# An antibody Fv against an Ohtaekwangia receiver domain

## The starting interface

The starting design was an antibody Fv set against a response regulator receiver domain-containing protein from Ohtaekwangia. All structures and changes in binding described here were computed, not measured.

Target sequence: MTKKIMVVEDTPDLLQHVTDFLTMEGYDVEPCANGHEAYKRLVYSIPDLIITDLLMPKLDGFALIEKIAQDKMMRNIPIAIFSAKPPHENEARALSLNVKAFIKKPCSLDDLHEVIKSILDK

Starting Fv: VH: DVQLVESGGGLVQPGGSRKLSCAASGFTSDYSIMHWVRQAPEMGLEWVAYIQLLNDIKYYGDTVKGRFTISRDNPKNTLFLQMTSLRSEDTAMYYCARYEFDEDDESSLNVYWGQGTSVTVSS VL: NIMLTQSPSSLAVSAGERVTMSCKSTQSLNPGVGIVTFFAWYQQKPGQSPKLLIYWIPPDYSGVPDRFTGSGSGTDFTLTINSVQPEDLAVYYCHQQSDEVTFGGGTKLEIK

In silico complex, binder last:
């Protein structure tokens, strides 16, 4: 089965680059420019993984993650954070919210793919 | 203030069942993680299970997977550990622990422990 | 499966001495790359429940005497007590949390 990945990123060039890469790797990718768009789409479509930035306009990454955690249809979706921010400042909060990984920007596409496989191939 | 109180321990025969309880009081948020951790006599700490309170996602240690079930009763603010197919190796002090995240200070973490309840599995 | 190995298993020192104990992980626990983990040191005094001593390195420590210092990164972590006091008699456990939780085997500190 083709795995579906939602990517939430407010930098258009980066969003496109990640989308193109993951599509070439065989994933069904749903790109979203912000947390508000992502949450609206989640009402209709449940991905196998959400990759989200933390710093975004409208609905930031942790606000999005908290809304997902409180929704019975969405709460089991694994989440990876893709951010320039140091993740250790947020580790305790992340553990309470089903966050599976931090992926620090910048990272190589190979490193990104290895993290995705570690979450999805379980 | 905040308090965790375990109960339900005691003597049980091998193959038996037992349900442990952890009553939590003084906590105001479901934004946390609760654990069961055990310690066999004169041994180290061994994690048993945990549950994320906001989303009800549960994880188990390999030694108890399939035999123990973690659960909770939100109206009574009580955590449970249902134990079945008990073995002598399950003899231990069972602790309840809670990681409490301060909603106003994202970097602040408090960890609370109960005093434990003893389970002895013996013929 | 993340395993934590502590050393030494025990040590005895005089009050006022500096002690160092080690925790090694089979996988990197550093934030910023890979699976989310939470690292901590716990103190368990005789007859008591464990108590959180230090989490992450370096944020500020909460409610812990200044003599306790955590350091390290990746797979190697160290707890240091700069001037041991009689009340520090305890077993010290390192700990990580991800989807699994692992404790080290403990380091027993005795005061001569």
């Amino acid at each position: 089965m083709t795995k579906k990945i939602m990517v939430v990123e407010d930098t258009p060039d980066l969003l496109q680059h990640v989308t193109d890469f993951l599509t070439m790797e065989g994933y069904d990718v749903e790109p979203c420019a912000n947390g508000h768009e992502a949450y609206k789409r989640l009402v209709y479509s449940i991905p196998d993984l959400i990759i989200t930035d933390l710093l975004m306009p409208k609905l930031d990454g942790f606000a999005l993650i908290e809304k997902i955690a409180q929704d019975k249809m969405m709460r089991n979706i694994p989440i990876a954070i893709f951010s320039a921010k140091p993740p250790h400042e947020n580790e305790a909060r992340a553990l309470s919210l089903n966050v599976k990984a931090f992926i620090k920007k910048p990272c190589s596409l190979d490193d990104l793919h290895e993290v995705i496989k570690s979450i999805l191939d379980k | 203030d905040v308090q965790l109180v375990e109960s339900g321990g005691g003597l049980v025969q091998p193959g038996g069942s037992r349900k442990l309880s952890c009553a939590a009081s003084g906590f105001t948020s479901d934004y946390s993680i609760m654990h069961w951790v055990r310690q066999a006599p004169e041994m180290g700490l061994e994690w048993v299970a945990y549950i994320q309170l906001l989303n009800d996602i549960k994880y188990y240690g390999d030694t108890v997977k399939g035999r123990f079930t973690i659960s909770r009763d939100n109206p009574k603010n009580t955590l449970f550990l249902q134990m079945t197919s008990l073995r002598s190796e399950d003899t231990a002090m069972y602790y309840c622990a809670r990681y409490e995240f301060d909603e106003d200070d994202e970097s602040s973490l408090n960890v609370y422990w109960g005093q434990g309840t003893s389970v002895t599995v013996s013929s | 499966n993340i395993m934590l190995t502590q050393s030494p298993s025990s040590l005895a020192v005089s009050a006022g001495e500096r002690v160092t104990m080690s925790c090694k992980s089979t996988q990197s626990l550093n934030p910023g790359v890979g699976i989310v983990t939470f690292f901590a040191w716990y103190q368990q005094k005789p007859g008591q429940s464990p108590k959180l001593l230090i989490y992450w390195i370096p944020p500020d420590y909460s409610g812990v005497p200044d003599r306790f210092t955590g350091s390290g990164s990746g797979t190697d972590f160290t707890l240091t007590i700069n001037s041991v006091q009689p009340e520090d008699l305890a077993v010290y456990y390192c700990h990580q949390q991800s989807d699994e939780v692992t404790f080290g085997g403990g380091t027993k500190l005795e005061i001569k």

Binder residues carry H: (heavy) or L: (light), and target residues have no prefix. Numbering is sequential along each chain.

H:I33, L:V36, L:F38 and L:Q97 surrounded the helical residue L95. H:Y31 hydrogen-bonded to E66 and R93, while L:G34 and L:V36 paired backbone to backbone with F102 and K100, respectively. L:D99 formed salt bridges with K100 and K122.

## CDR-L1 and the surroundings of L95

In step 1, the L:V33F and L:F38L variant gained predicted affinity. L:V33 had only grazed F102, whereas phenylalanine lay against P86, P87, F102, I103 and K104. L:L38 preserved the L95 contact. The ring's wider coverage plausibly helped, although neither mutation was tested alone. Both were carried forward.

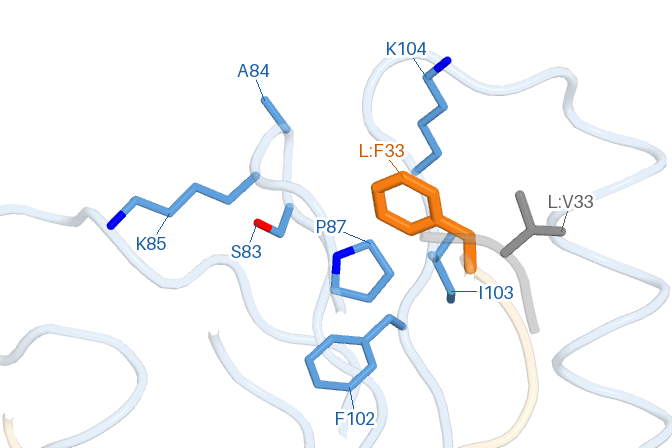
L:V33F near P87, F102 and I103, with the old side chain gray, the new one orange and the target blue. Here and below, any dashes link polar atoms that lie close in one sampled model; only those that persist from model to model count as bonds in the text.

Step 2, comprising H:S32I, H:I33Q, L:G32A and L:I35Y, was computationally classified as strongly affinity-reducing and was discarded. No reliable pose emerged. Of the replaced residues, only H:I33 had packed appreciably, against L95 and S96, so a polar amide there may have been costly.

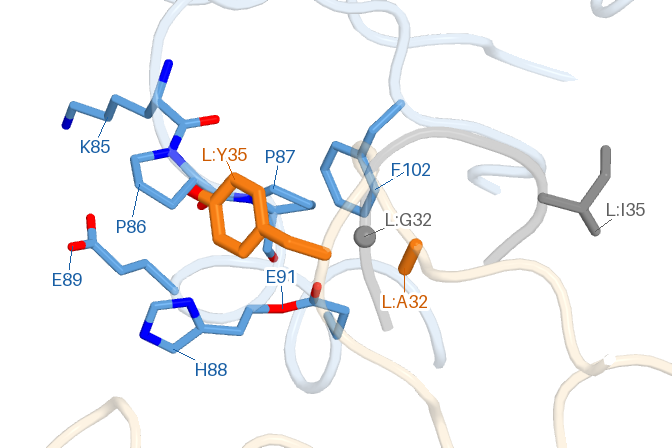
L:I35Y and L:G32A near P87, E91 and F102, overlaid on the earlier pose.

Step 3 examined H:I33S, H:N55G, L:G34D and L:L38G, and the prediction was much weaker binding. The pose was unresolved, but truncating H:I33 and L:L38 presumably uncovered L95, and glycine could not replace H:N55 against A69 and R75. The running best stood.

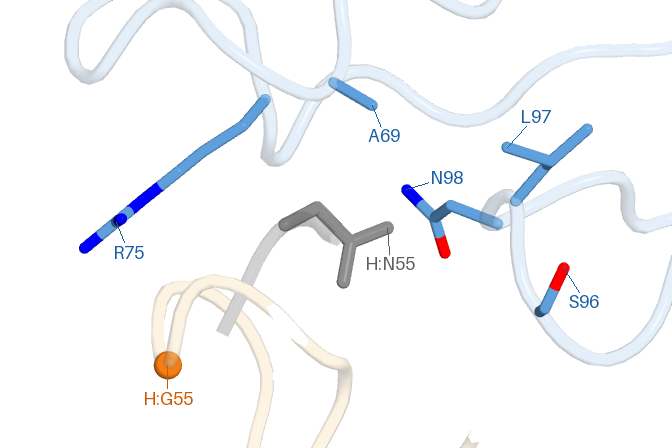
H:N55G near A69 and R75, overlaid on the earlier pose.

## CDR-H2 and the K100–F102 segment

After H:L54Y and H:N55D in step 4, modelled affinity was far lower, and neither was kept. H:L54 had rested against E66, A69 and Q70. The variant could not be placed reliably, so crowding by tyrosine or repulsion between aspartate and E66 remained conjecture.

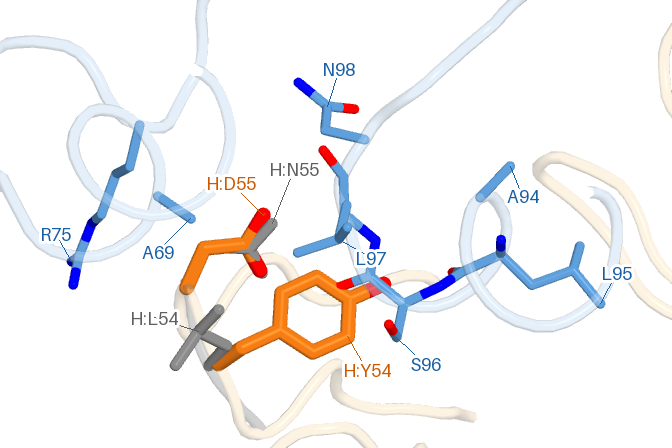
H:L54Y and H:N55D near A69, R75 and L97, overlaid on the earlier pose.

Step 5 evaluated H:I57L with L:G34R, and the predicted effect was roughly neutral. H:L57 touched N76 as well as N98, and H:Q52 gained a hydrogen bond to the L97 backbone, but L:F33 left P87 and F102. L:R34 kept the F102 hydrogen bond, which involved only backbone atoms. Gains and losses may have cancelled, and the running best was unchanged.

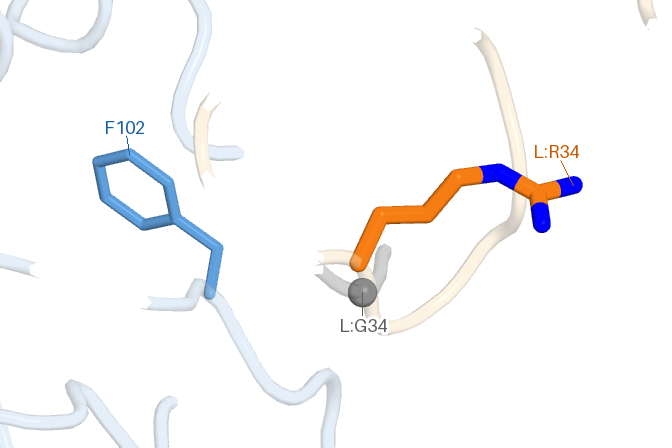
L:G34R beside F102.

In step 6, H:S107K with L:V36K ranked far below the running best for predicted binding and was dropped. H:S107 had only brushed E89, whereas L:V36 had nestled among A94, L95, V99, K100, A101 and F102. Burying a charge in that largely nonpolar site was a likely penalty, though no dependable pose was available to show it.

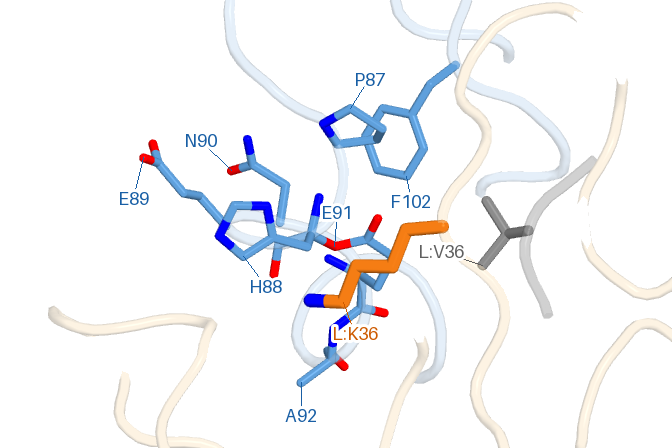
L:V36K near E91, A92 and F102, overlaid on the earlier pose.

In step 7, the H:L54I and H:Y59G variant lost much predicted affinity and was set aside. Isoleucine retained A69 and Q70 but not E66, and glycine removed the hydrogen bond from H:Y59 to K100. Either could have mattered. L:F33 also left P87 and F102, but that had happened in neutral step 5.

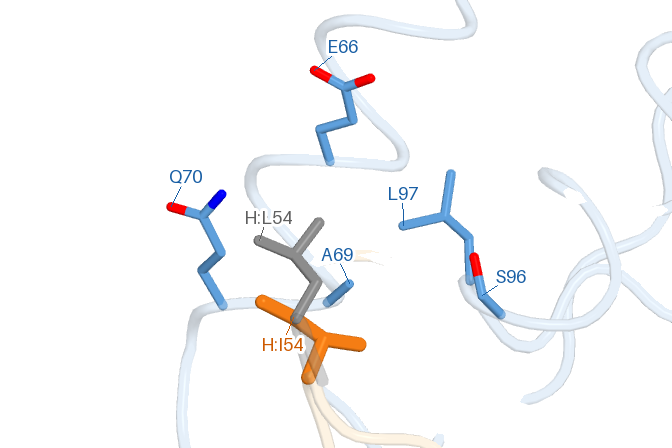
H:L54I near E66, A69 and Q70.

Step 8, comprising H:I57V and L:G32D, was classified by prediction as affinity-reducing and was not retained. The shorter valine lost N98, and aspartate settled against P87 while L:F33 lost P87, F102 and K104. New hydrogen bonds (H:Q52 to L97, H:Y59 to N98) and packing of H:L54 against L97 apparently did not compensate.

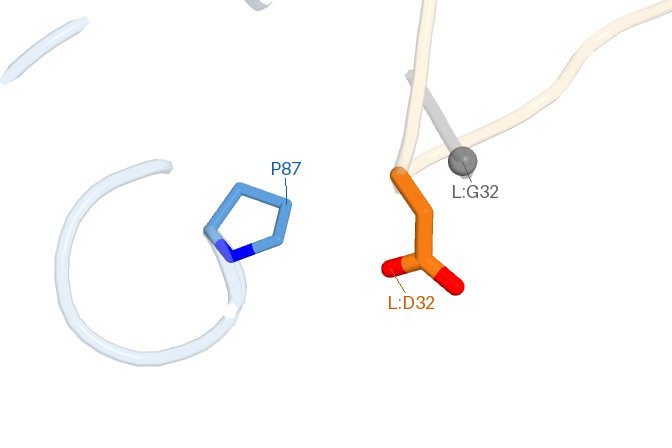
L:G32D beside P87.

Step 9 tested H:I57L with L:F33G, and the prediction was sharply reduced binding, with no trustworthy pose. Since H:I57L had been tolerated in step 5, suspicion fell on removing the ring that covered P86, P87 and F102–K104. The running best remained.

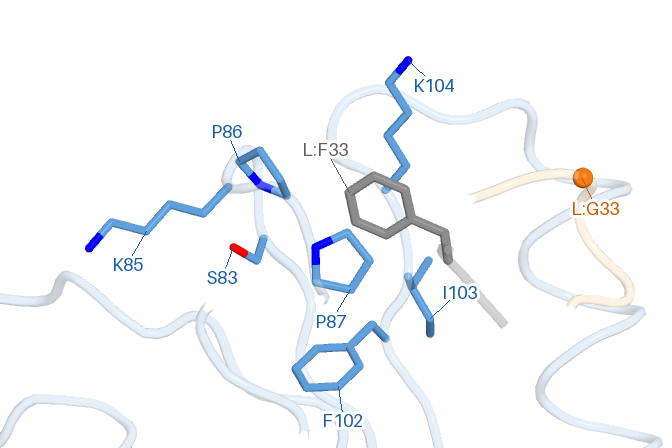
L:F33G near P87, F102 and I103, overlaid on the earlier pose.

## CDR-L3, CDR-H3 and the surrounding loops

After L:V36S and L:D99P in step 10, expected affinity was far lower, and both were discarded. The binding geometry was uncertain. Small, polar serine probably filled the site between L95 and F102 poorly, while proline could not maintain the K100 salt bridge and may have distorted CDR-L3.

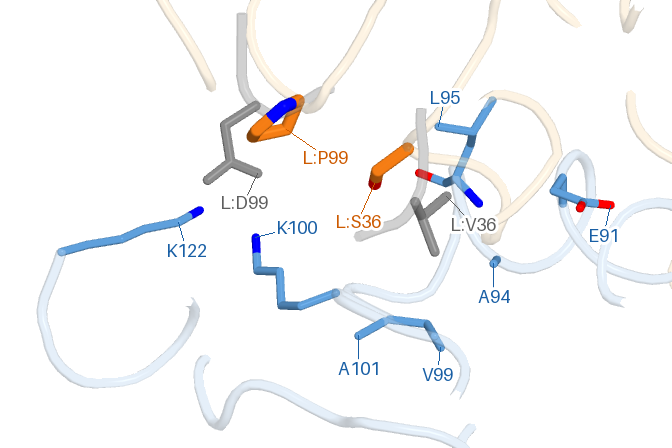
L:V36S and L:D99P near L95, K100 and K122, overlaid on the earlier pose.

Step 11 evaluated H:F101W, H:S107D, L:G32E and L:D99S, and the computed effect was strongly unfavorable. H:F101 had lain against A92 and S96, where tryptophan may have been too large, and H:D107 may have repelled E89. Without a credible pose, the cause stayed open. None was kept.

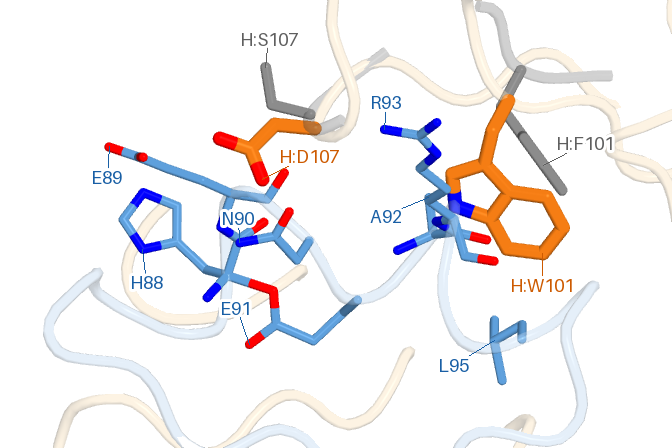
H:F101W and H:S107D near E89, A92 and R93, overlaid on the earlier pose.

In step 12, H:D30K with L:V36I ranked above the running best for predicted binding. H:D30 had lacked a stable partner, whereas lysine formed a salt bridge with E66. L:I36 kept the K100 backbone bond and the valine's packing, except against A94, and L:F33 lost P87. The charge pairing offered the clearest explanation, but was not isolated. Both mutations were carried forward.

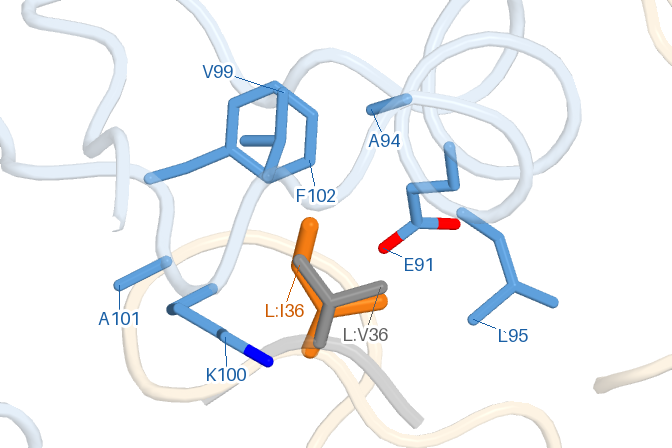
L:V36I near L95, K100 and F102.

In step 13, the H:I57L, H:E106L, L:F33Y and L:D99G variant gained predicted affinity and became the running best. H:E106 had only skimmed the like-charged E89, whereas leucine lay along E91 and R93 and paired with the A92 backbone, suggesting a better fit for a nonpolar residue. H:L57 added R75 to its N98 contact, and H:L54 reached L97.

L:F33, by then touching only I103, gave way to a tyrosine against D111. The L:D99 salt bridge to K100 disappeared, as did H:Y31 packing against L97 and a hydrogen bond from the L:G32 backbone to E91. Individual contributions could not be separated.

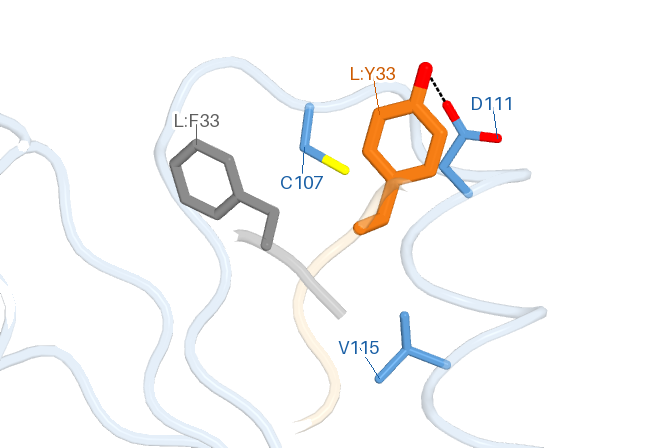
L:F33Y near C107, D111 and V115, with the old binder overlaid on the new pose.

Step 14, comprising H:I33V, H:N55Q, H:F101N and L:P59K, was computationally classified as strongly affinity-reducing and was rejected. No reliable complex was obtained. H:F101 had covered A92, R93, L95 and S96, and H:I33 shared the last two, so shrinking both probably weakened packing on this helix. H:N55 had touched only A69, and L:P59 had no lasting contact.

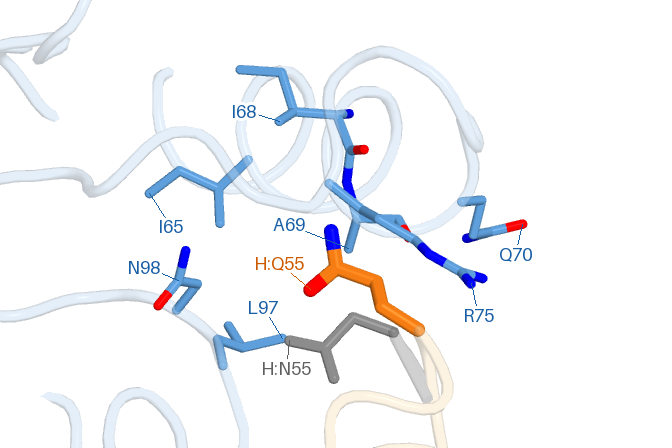
H:N55Q near A69, Q70 and R75, overlaid on the earlier pose.

## The whole interface

The best design came from step 13 and ranked far above the start for predicted binding, with a confidently modelled interface. It carried H:D30K, H:I57L, H:E106L, L:V33Y, L:V36I, L:F38L and L:D99G.

Final Fv: VH: DVQLVESGGGLVQPGGSRKLSCAASGFTSKYSIMHWVRQAPEMGLEWVAYIQLLNDLKYYGDTVKGRFTISRDNPKNTLFLQMTSLRSEDTAMYYCARYEFDEDDLSSLNVYWGQGTSVTVSS VL: NIMLTQSPSSLAVSAGERVTMSCKSTQSLNPGYGIITLFAWYQQKPGQSPKLLIYWIPPDYSGVPDRFTGSGSGTDFTLTINSVQPEDLAVYYCHQQSGEVTFGGGTKLEIK

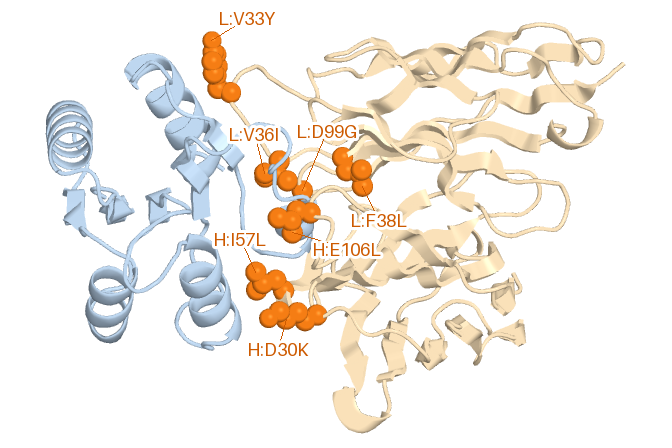
The final complex, with the target pale blue, the binder pale orange and side chains differing from the start as orange spheres.

The predictions favored hydrophobic coverage of E91–S96 by H:I33, H:F101, H:L106 and L:L38, together with CDR-L1 backbone pairing to K100 and F102. They favored valine or isoleucine at L:36 and an aromatic ring at L:33. Around E66, the preferred set was a positive H:K30, a hydrogen-bonding H:Y31 and an aliphatic H:L54. The L:D99 salt bridge was dispensable in the final combination.

Predicted losses accompanied polar or charged residues at L:36, smaller or polar residues at H:33, glycine at L:33, L:38 or H:59, and replacement of H:L54, H:N55 or H:F101. Because every step combined mutations, these positional preferences remained inferences.